# Case Study: Nanobody Recognition of an Anaerobic Ribonucleotide Reductase-Activating Protein

The target is the anaerobic ribonucleoside-triphosphate reductase-activating protein from Bacillaceae, of which the sequence shown may be a single domain.

Target: MMEIARVLSIYHDSVVDGEGLRTVIFFAGCPHYCKGCHNPRSWNIRNGREMDVQQIVKEAWNPLTDITLSGGDPFFQAEAAASVARQLKELGKNIWAYTGWTIEELRENKDPHQLELLKYVDVLVDGPFILAERDLTLSFRGSRNQRIIEMGNE

Starting nanobody, numbered sequentially along the chain: QVQLQESGGGLVQPGGSLRLSCAASGSLSRFVSMGWYRQDPGKGRELVALILSTGLTNYAGSVKGRFTISRDNAKNTVYLEMSSLKPEDTAVYYCNARKRLTPKRFEDFWGQGTQVTVSS

Here is the predicted structure of the unmutated complex.
Amino acid sequence: MMEIARVLSIYHDSVVDGEGLRTVIFFAGCPHYCKGCHNPRSWNIRNGREMDVQQIVKEAWNPLTDITLSGGDPFFQAEAAASVARQLKELGKNIWAYTGWTIEELRENKDPHQLELLKYVDVLVDGPFILAERDLTLSFRGSRNQRIIEMGNE
Amino acid sequence: QVQLQESGGGLVQPGGSLRLSCAASGSLSRFVSMGWYRQDPGKGRELVALILSTGLTNYAGSVKGRFTISRDNAKNTVYLEMSSLKPEDTAVYYCNARKRLTPKRFEDFWGQGTQVTVSS
Repeated sequence: MMEIARVLSIYHDSVVDGEGLRTVIFFAGCPHYCKGCHNPRSWNIRNGREMDVQQIVKEAWNPLTDITLSGGDPFFQAEAAASVARQLKELGKNIWAYTGWTIEELRENKDPHQLELLKYVDVLVDGPFILAERDLTLSFRGSRNQRIIEMGNE
Repeated sequence: QVQLQESGGGLVQPGGSLRLSCAASGSLSRFVSMGWYRQDPGKGRELVALILSTGLTNYAGSVKGRFTISRDNAKNTVYLEMSSLKPEDTAVYYCNARKRLTPKRFEDFWGQGTQVTVSS
């Protein structure tokens, strides 16, 4: 039985959404409402089109790229995002994920789907965008509070 | 212990067809994916086709539309149907099976390879 997610877009050949050449899956839905957000259209999950997980994996396949989970917040749709991530790992992909939660918050929430998604993520960029912390010199982050976390084999 | 045995390689004229087989020593249900890779003389090994345990298939761009991967769980065998073969398809073809150890770690098993030669 296939899970369903709301997806804004799947963008190939990005060089700005993580290390290396990446295919970016922009999930719809974000509960954070960050001031100065670069993509406020992503807040409303209904702005995404409905896709089953197999369709997402098929459309995200690119022999030249690795994967970034982004958009709104992929942890907002964690069950479907974990299923996508699991299958992309089976295809040999390195996975980056962006989230407005901190890793501490994700672990304290104890949401089993968010914890499952974390298992498949190689690099987590965590933390909300904070306009007062904005720094245009940062790679792969918008504000100084955000962290790039290598998620090891935990 | 996992053993993979490829068969079906050989010499074929351009435009011809071949079917490669990879028989596993036991149930395919142990693996999250199986696939075919090929290696040209003097080059690295490249992915040709993969099939996941969910049935999802993926192909290298150079073979899409010409090659088809499939599996038969009752026979513990994975197939590569190759059609419209070109001289560029000449390589040693290796069967791969991948077993999940952890969410991010896998163990790969390889066959010994079978030669495919496409020559006018």

All structures and outcomes here are computed, not measured: the effect of each substitution was inferred from how a structure prediction model rated the interface.

## 1. Leu52Val

Leu52, in CDR2 of the nanobody, lay against Glu90 and Leu91 on a target helix. The substitution kept a nonpolar side chain but shortened it.

If Leu52Val is introduced, the predicted verdict for binding is impairment, and the incumbent stayed in place. The model did not settle on a reliable placement for the valine, so its contacts cannot be described. The smaller side chain probably filled less of the space beside Leu91.

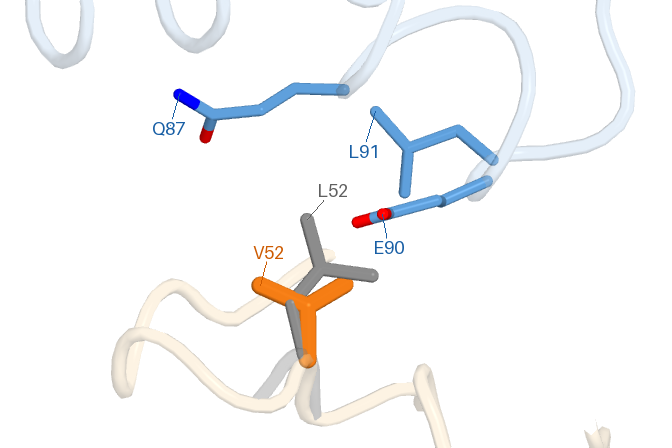
Leu52Val, with the old side chain in gray, the new one in orange and target residues Gln87, Glu90 and Leu91 in blue, laid onto the earlier design's pose. These views use one predicted model apiece and draw its polar contacts as dashes; the text follows the consensus of the predictions, so the two can differ.

## 2. Asn58Asp

Asn58, also in CDR2, rested on the target's loop residue Trp61. The substitution exchanged a neutral amide for a carboxylate of similar size.

Asn58Asp seems to diminish the predicted affinity, so Asn58 was retained. No dependable pose emerged for the aspartate. A likely reason is that a full negative charge is poorly suited to the largely nonpolar surface of an indole ring.

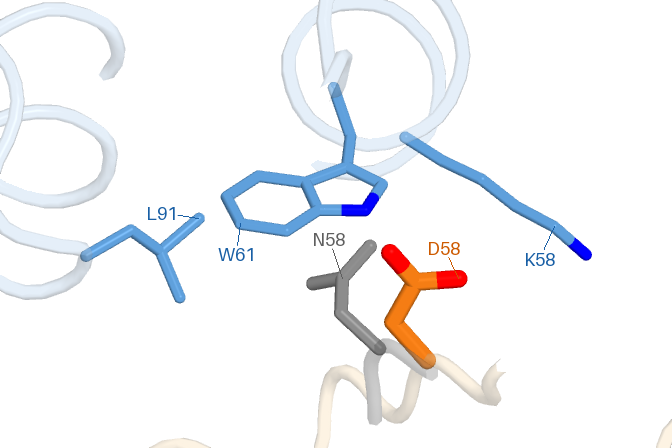
Asn58Asp beside target residues Lys58, Trp61 and Leu91.

## 3. Arg100Lys

Arg100, in CDR3, formed a salt bridge with the target's Glu90 and lay along it. Its side chain also hydrogen-bonded to the backbone of the target's Arg86, whose like charge was close by. Lysine preserved the positive charge in a different shape.

The Arg100Lys variant probably binds less strongly, by the model's estimate, and the incumbent was unchanged. The lysine's position was too uncertain to interpret. The inference is that positive charge alone does not replace arginine's broader, multiply bonding head group.

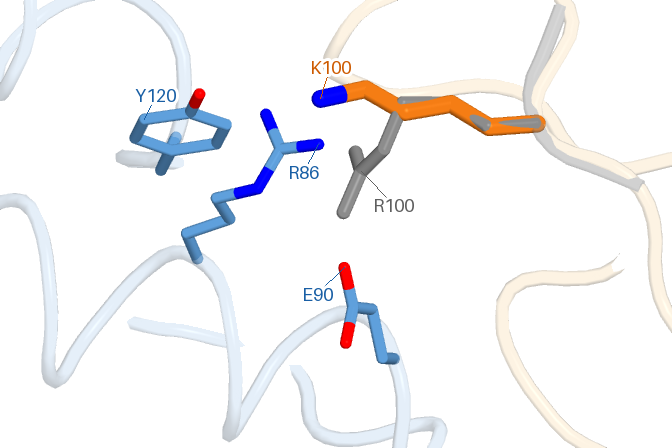
Arg100Lys near target residues Arg86, Glu90 and Tyr120, laid onto the earlier design's pose.

## 4. Leu56Arg

Leu56, in CDR2, made contact with Gln54 and Val57 on a target helix. The substitution put a long, charged side chain where a compact nonpolar one had been.

Note: Leu56Arg is expected to weaken the complex with the target, and the incumbent kept its leucine. The arginine could not be placed with confidence. Loss of nonpolar contact with Val57 is the probable cause, and the positively charged Lys58 nearby may have added to it.

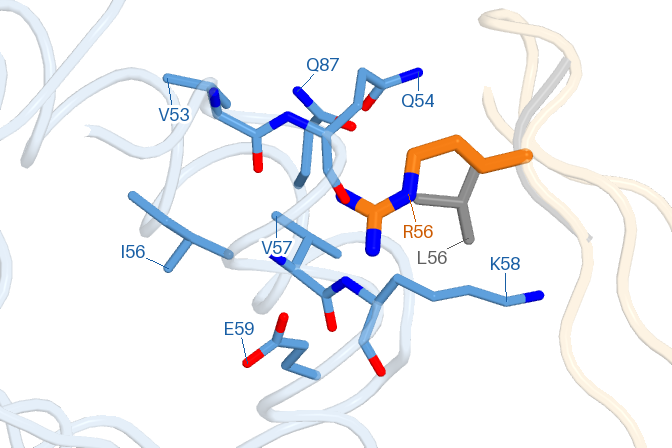
Leu56Arg among target residues Gln54, Val57, Lys58 and Gln87, laid onto the earlier design's pose.

## 5. Val32Tyr

Val32, in CDR1, sat against the target's Glu90. The substitution introduced a much larger aromatic side chain with a hydroxyl group.

Scoring Val32Tyr suggests poorer binding to the target, and Val32 was kept. The model gave no trustworthy position for the tyrosine. Its bulk may have been hard to fit at a site occupied by a small residue, though without a reliable pose this remains tentative.

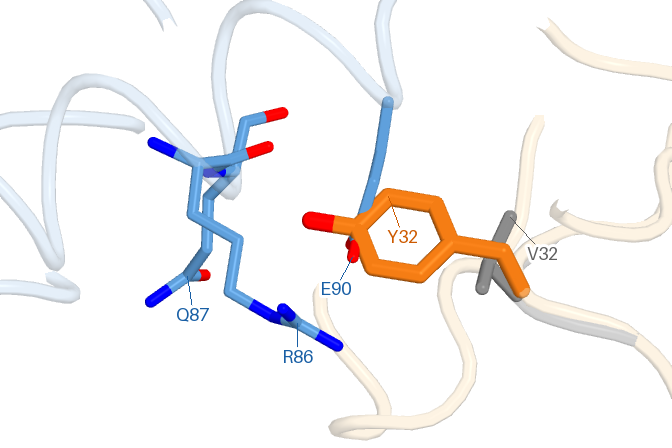
Val32Tyr near target residues Arg86, Gln87 and Glu90, laid onto the earlier design's pose.

## 6. Asn58Tyr

This variant returned to Asn58 and its contact with the target's Trp61, this time supplying a large aromatic ring in place of the amide.

If Asn58Tyr is introduced, the predicted verdict for binding is again impairment, and the incumbent remained. The tyrosine had no well-defined placement. Aromatic side chains often pair well with tryptophan, so size is the likelier obstacle here.

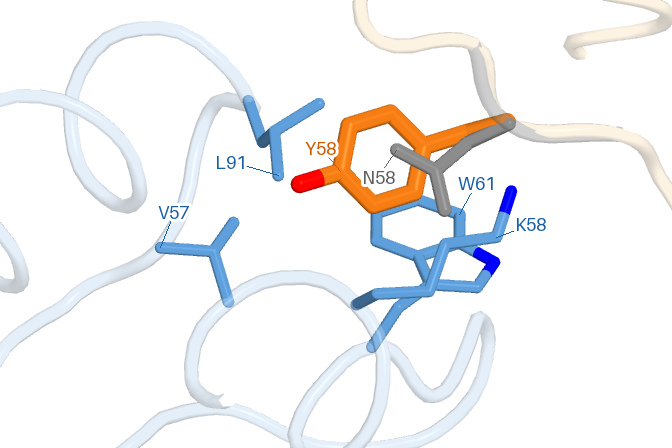
Asn58Tyr beside target residues Val57, Lys58, Trp61 and Leu91, laid onto the earlier design's pose.

## 7. Arg98Asn

Arg98, in CDR3, had only slight contact with the target's Glu90 and Gly92. Asparagine is shorter and carries no charge.

Arg98Asn seems to diminish the predicted affinity, and Arg98 was retained. The asparagine's location was not resolved reliably. Removing a positive charge from the neighborhood of Glu90 is a plausible explanation, even though the original contact was light.

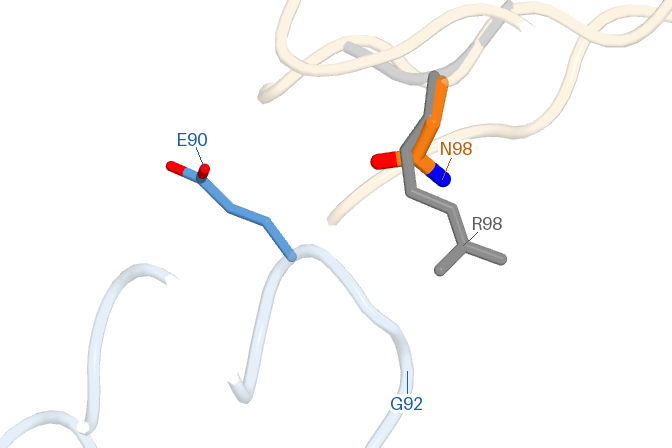
Arg98Asn near target residues Glu90 and Gly92, laid onto the earlier design's pose.

## 8. Ser33Ala

Ser33, in CDR1, came only marginally into contact with the target's Glu90. The substitution removed its hydroxyl group and changed little else.

The Ser33Ala variant probably binds more strongly, according to the prediction, and became the new incumbent. Ala33 itself touched Glu90 as lightly as serine had. Elsewhere, the side chain of Arg98 gained a hydrogen bond to the backbone of Glu90. That may account for the gain, but the contacts do not show how the alanine would have brought it about.

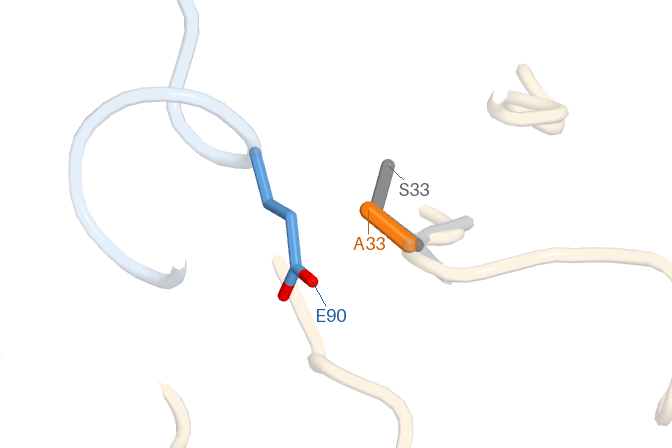
Ser33Ala beside target residue Glu90.

## 9. Asn58Thr

In the new incumbent, Asn58 still rested on the target's Trp61. Threonine is slightly smaller and exchanges the amide for a hydroxyl and a methyl group.

Note: Asn58Thr is expected to strengthen the complex with the target by a large margin, and it was carried forward. Thr58 kept the contact with Trp61 and added one with Leu91. The methyl group probably suits this nonpolar pair better than an amide does.

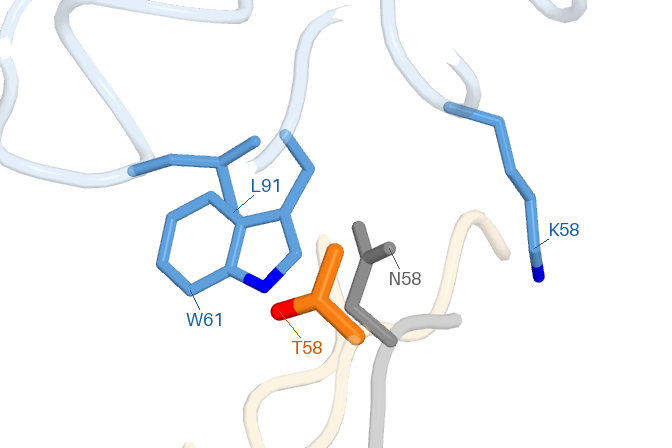
Asn58Thr beside target residues Lys58, Trp61 and Leu91.

## 10. Leu56Gln

Leu56 now contacted only Val57 on the target. Glutamine is similar in length to leucine but polar, and unlike arginine it is uncharged.

Scoring Leu56Gln suggests much poorer binding to the target, so the leucine stayed. No reliable pose was obtained for the glutamine. With charge absent this time, the lost nonpolar character is the most likely common factor with the earlier arginine.

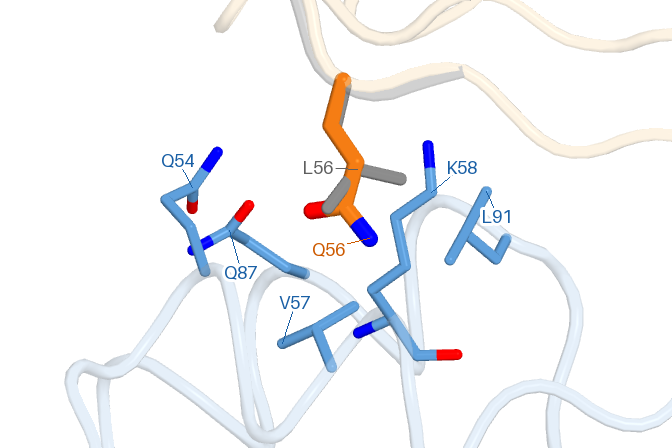
Leu56Gln among target residues Gln54, Val57, Lys58, Gln87 and Leu91, laid onto the earlier design's pose.

## 11. Lys104Arg

Lys104, in CDR3, lay among the target's Lys89, Lys119, Tyr120 and Asp122, and its side chain hydrogen-bonded to the backbone of Val121 and Gly152. Arginine kept the positive charge.

If Lys104Arg is introduced, the predicted verdict for binding is essentially no change, and the incumbent kept Lys104. Arg104 added contact with Met151, salt bridges with Asp122 and Glu154, and hydrogen bonds to the backbone of Lys119 and Met151. Meanwhile, Arg100 lost its bond to the backbone of Arg86, which may have offset these gains.

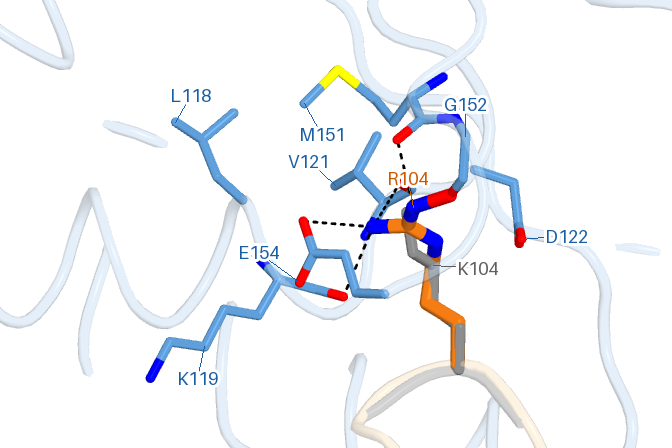
Lys104Arg among target residues Lys119, Val121, Asp122, Met151, Gly152 and Glu154.

## 12. Arg100Lys

The lysine substitution was repeated in the improved background, where Arg100 still had its salt bridge with Glu90 and its hydrogen bond to the backbone of Arg86.

Arg100Lys seems to diminish the predicted affinity, this time severely, and the incumbent stood. Lys100 was left with only faint contact with the target's Arg86 and Tyr120. The loss of the Glu90 salt bridge is the probable reason.

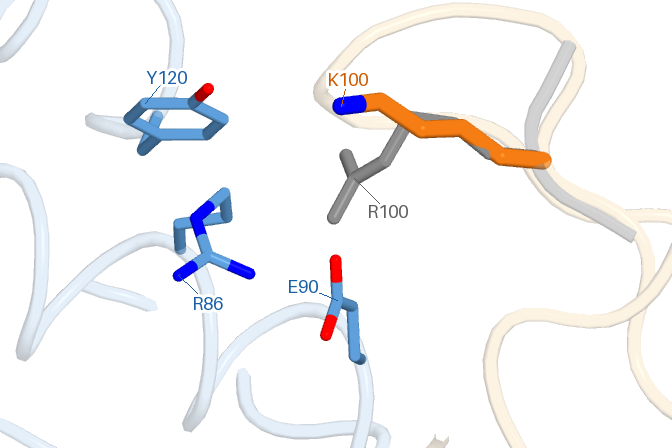
Arg100Lys near target residues Arg86, Glu90 and Tyr120.

## 13. Arg100Ser

Here the same arginine, with the same contacts to Glu90 and Arg86, was replaced by a short, uncharged side chain.

The Arg100Ser variant probably binds far less strongly, as modelled, so Arg100 was retained. Ser100 had no lasting contact with the target, and the backbone hydrogen bond from the nanobody's Thr57 to the target's Lys58 also disappeared. Serine lacks both the reach and the charge to engage Glu90.

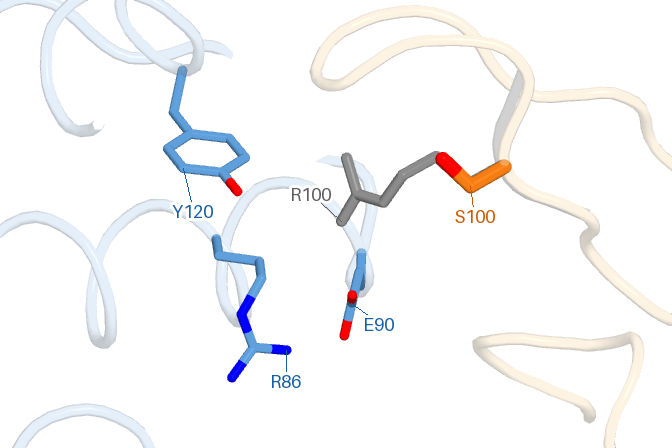
Arg100Ser near target residues Arg86, Glu90 and Tyr120.

## 14. Thr54Tyr

Thr54, in CDR2, only grazed the target's Gln54 and Gln87. Tyrosine offered a larger surface and a hydroxyl on an aromatic ring.

Note: Thr54Tyr is expected to weaken the complex with the target considerably, and the incumbent was unchanged. Tyr54 did gain contact with Gln87 and hydrogen bonds to Gln87 and Glu90. However, Leu52 lost its contact with Gln87, and Arg100 lost its bond to the backbone of Arg86. The bulky ring may have disturbed these better-placed neighbors.

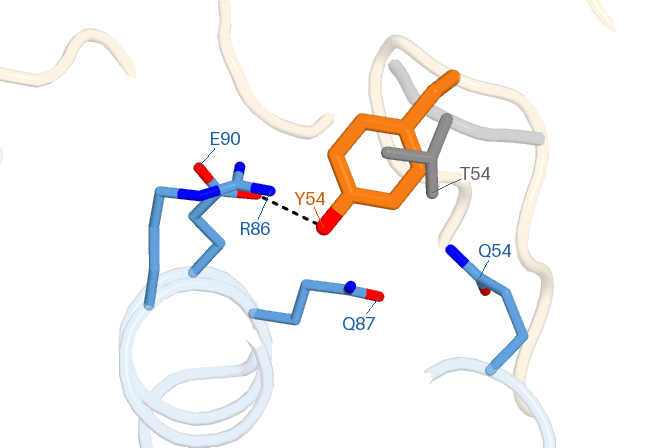
Thr54Tyr among target residues Gln54, Arg86, Gln87 and Glu90.

## 15. Leu52Met

Leu52 now touched Gln87, Glu90 and Leu91 on the target. Methionine is also nonpolar, but longer and more flexible.

Scoring Leu52Met suggests poorer binding to the target, and the leucine was kept. Met52 reached the same three residues, so the listed contacts do not explain the result. The cost of holding a more flexible side chain in place is one possibility.

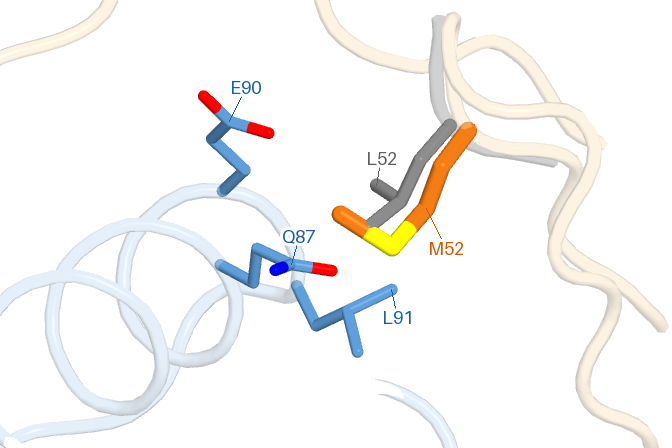
Leu52Met beside target residues Gln87, Glu90 and Leu91.

## 16. Thr58Val

Thr58, carried forward earlier, contacted the target's Trp61 and Leu91. Valine has nearly the same shape, with a methyl group in place of the hydroxyl.

If Thr58Val is introduced, the predicted verdict for binding is improvement, and the variant became the incumbent. Val58 touched the same two residues. Since size and contacts barely changed, the likely benefit is the removal of a polar group from a nonpolar setting.

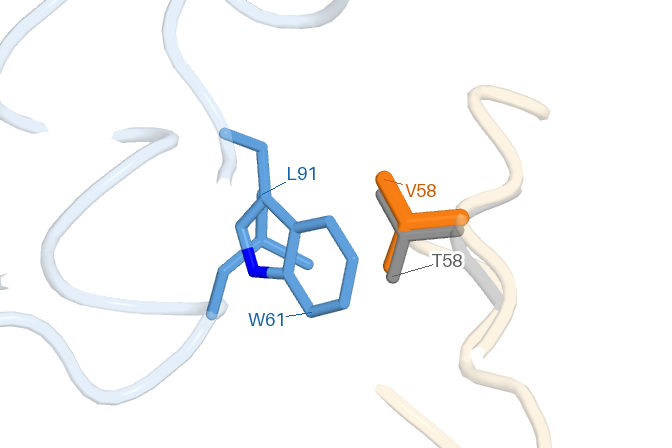
Thr58Val beside target residues Trp61 and Leu91.

## 17. Lys104Arg

The arginine substitution was tried again in the new incumbent. Lys104 still lay among Lys89, Lys119, Tyr120 and Asp122, with a side-chain hydrogen bond to the backbone of Val121.

Lys104Arg seems to leave the predicted affinity about intact, and Lys104 was retained. Arg104 again reached Met151 and bonded to the backbone of Lys119, Val121, Met151 and Gly152. The contacts do not explain why these additions brought no gain; the shared positive charge may be what matters most.

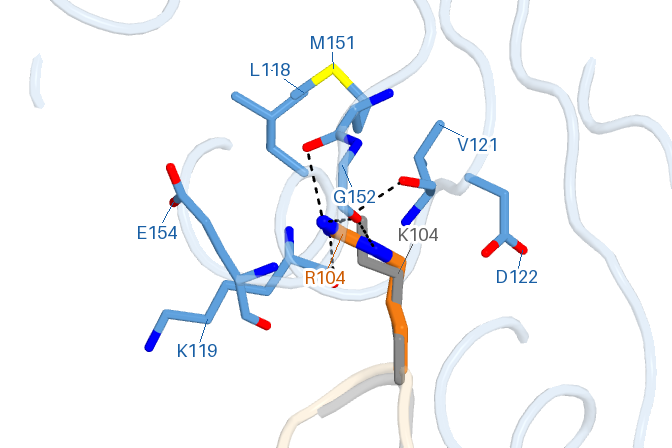
Lys104Arg among target residues Lys119, Val121, Asp122, Met151, Gly152 and Glu154.

## 18. Leu52Ala

Leu52 retained its contacts with Gln87, Glu90 and Leu91. Alanine reduced the side chain to a single methyl group.

The Leu52Ala variant probably binds far less strongly, on the model's reckoning, and the incumbent remained. The alanine could not be placed reliably. It is probably too small to fill the space that leucine occupied.

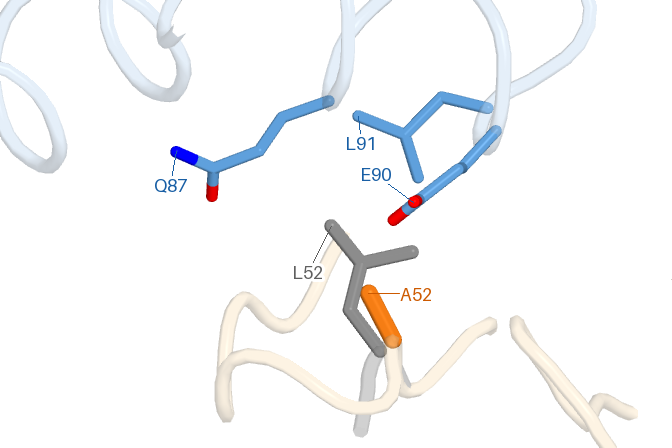
Leu52Ala beside target residues Gln87, Glu90 and Leu91, laid onto the earlier design's pose.

## The Final Design

The best design overall was the Thr58Val variant, which differs from the starting nanobody by Ser33Ala plus Asn58Val. It is predicted to bind far better than the start.

Final nanobody: QVQLQESGGGLVQPGGSLRLSCAASGSLSRFVAMGWYRQDPGKGRELVALILSTGLTVYAGSVKGRFTISRDNAKNTVYLEMSSLKPEDTAVYYCNARKRLTPKRFEDFWGQGTQVTVSS

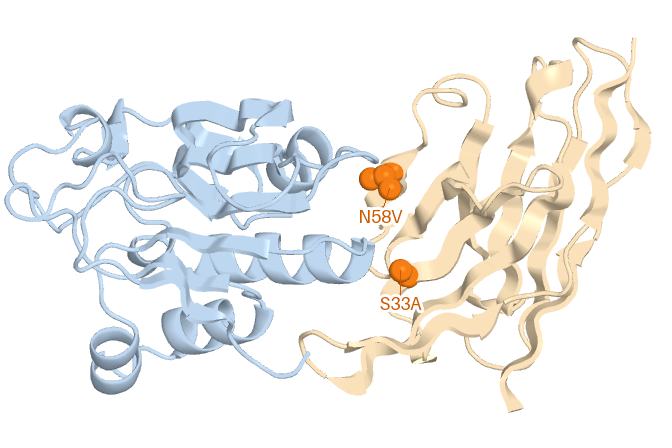
The whole final complex, with the target in pale blue, the nanobody in pale orange and the substituted side chains at positions 33 and 58 as orange spheres.

## What This Target Wants from a Binder

The predictions favor a nonpolar CDR2 surface flanked by positive charge from CDR3. Position 58, facing the target's Trp61 and Leu91, calls for a small, branched side chain: valine was preferred to threonine, and threonine to asparagine, while aspartate and tyrosine were unfavorable. Position 52 calls for leucine itself, since valine, methionine and alanine all fell short. Position 56 also favors leucine near Val57; arginine and glutamine did not suit it.

In CDR3, position 100 needs arginine to pair with Glu90, because neither lysine nor serine sufficed. Position 104 accepts lysine or arginine beside Asp122. Arginine is also favored at position 98, although only asparagine was tried against it.

In CDR1, alanine is preferred to serine at position 33, for reasons that remain unclear, and valine to tyrosine at position 32. Large aromatic residues are best avoided at positions 32, 54 and 58. At position 54, new contacts came with losses at neighboring residues, a reminder that more contacts need not mean a better predicted complex.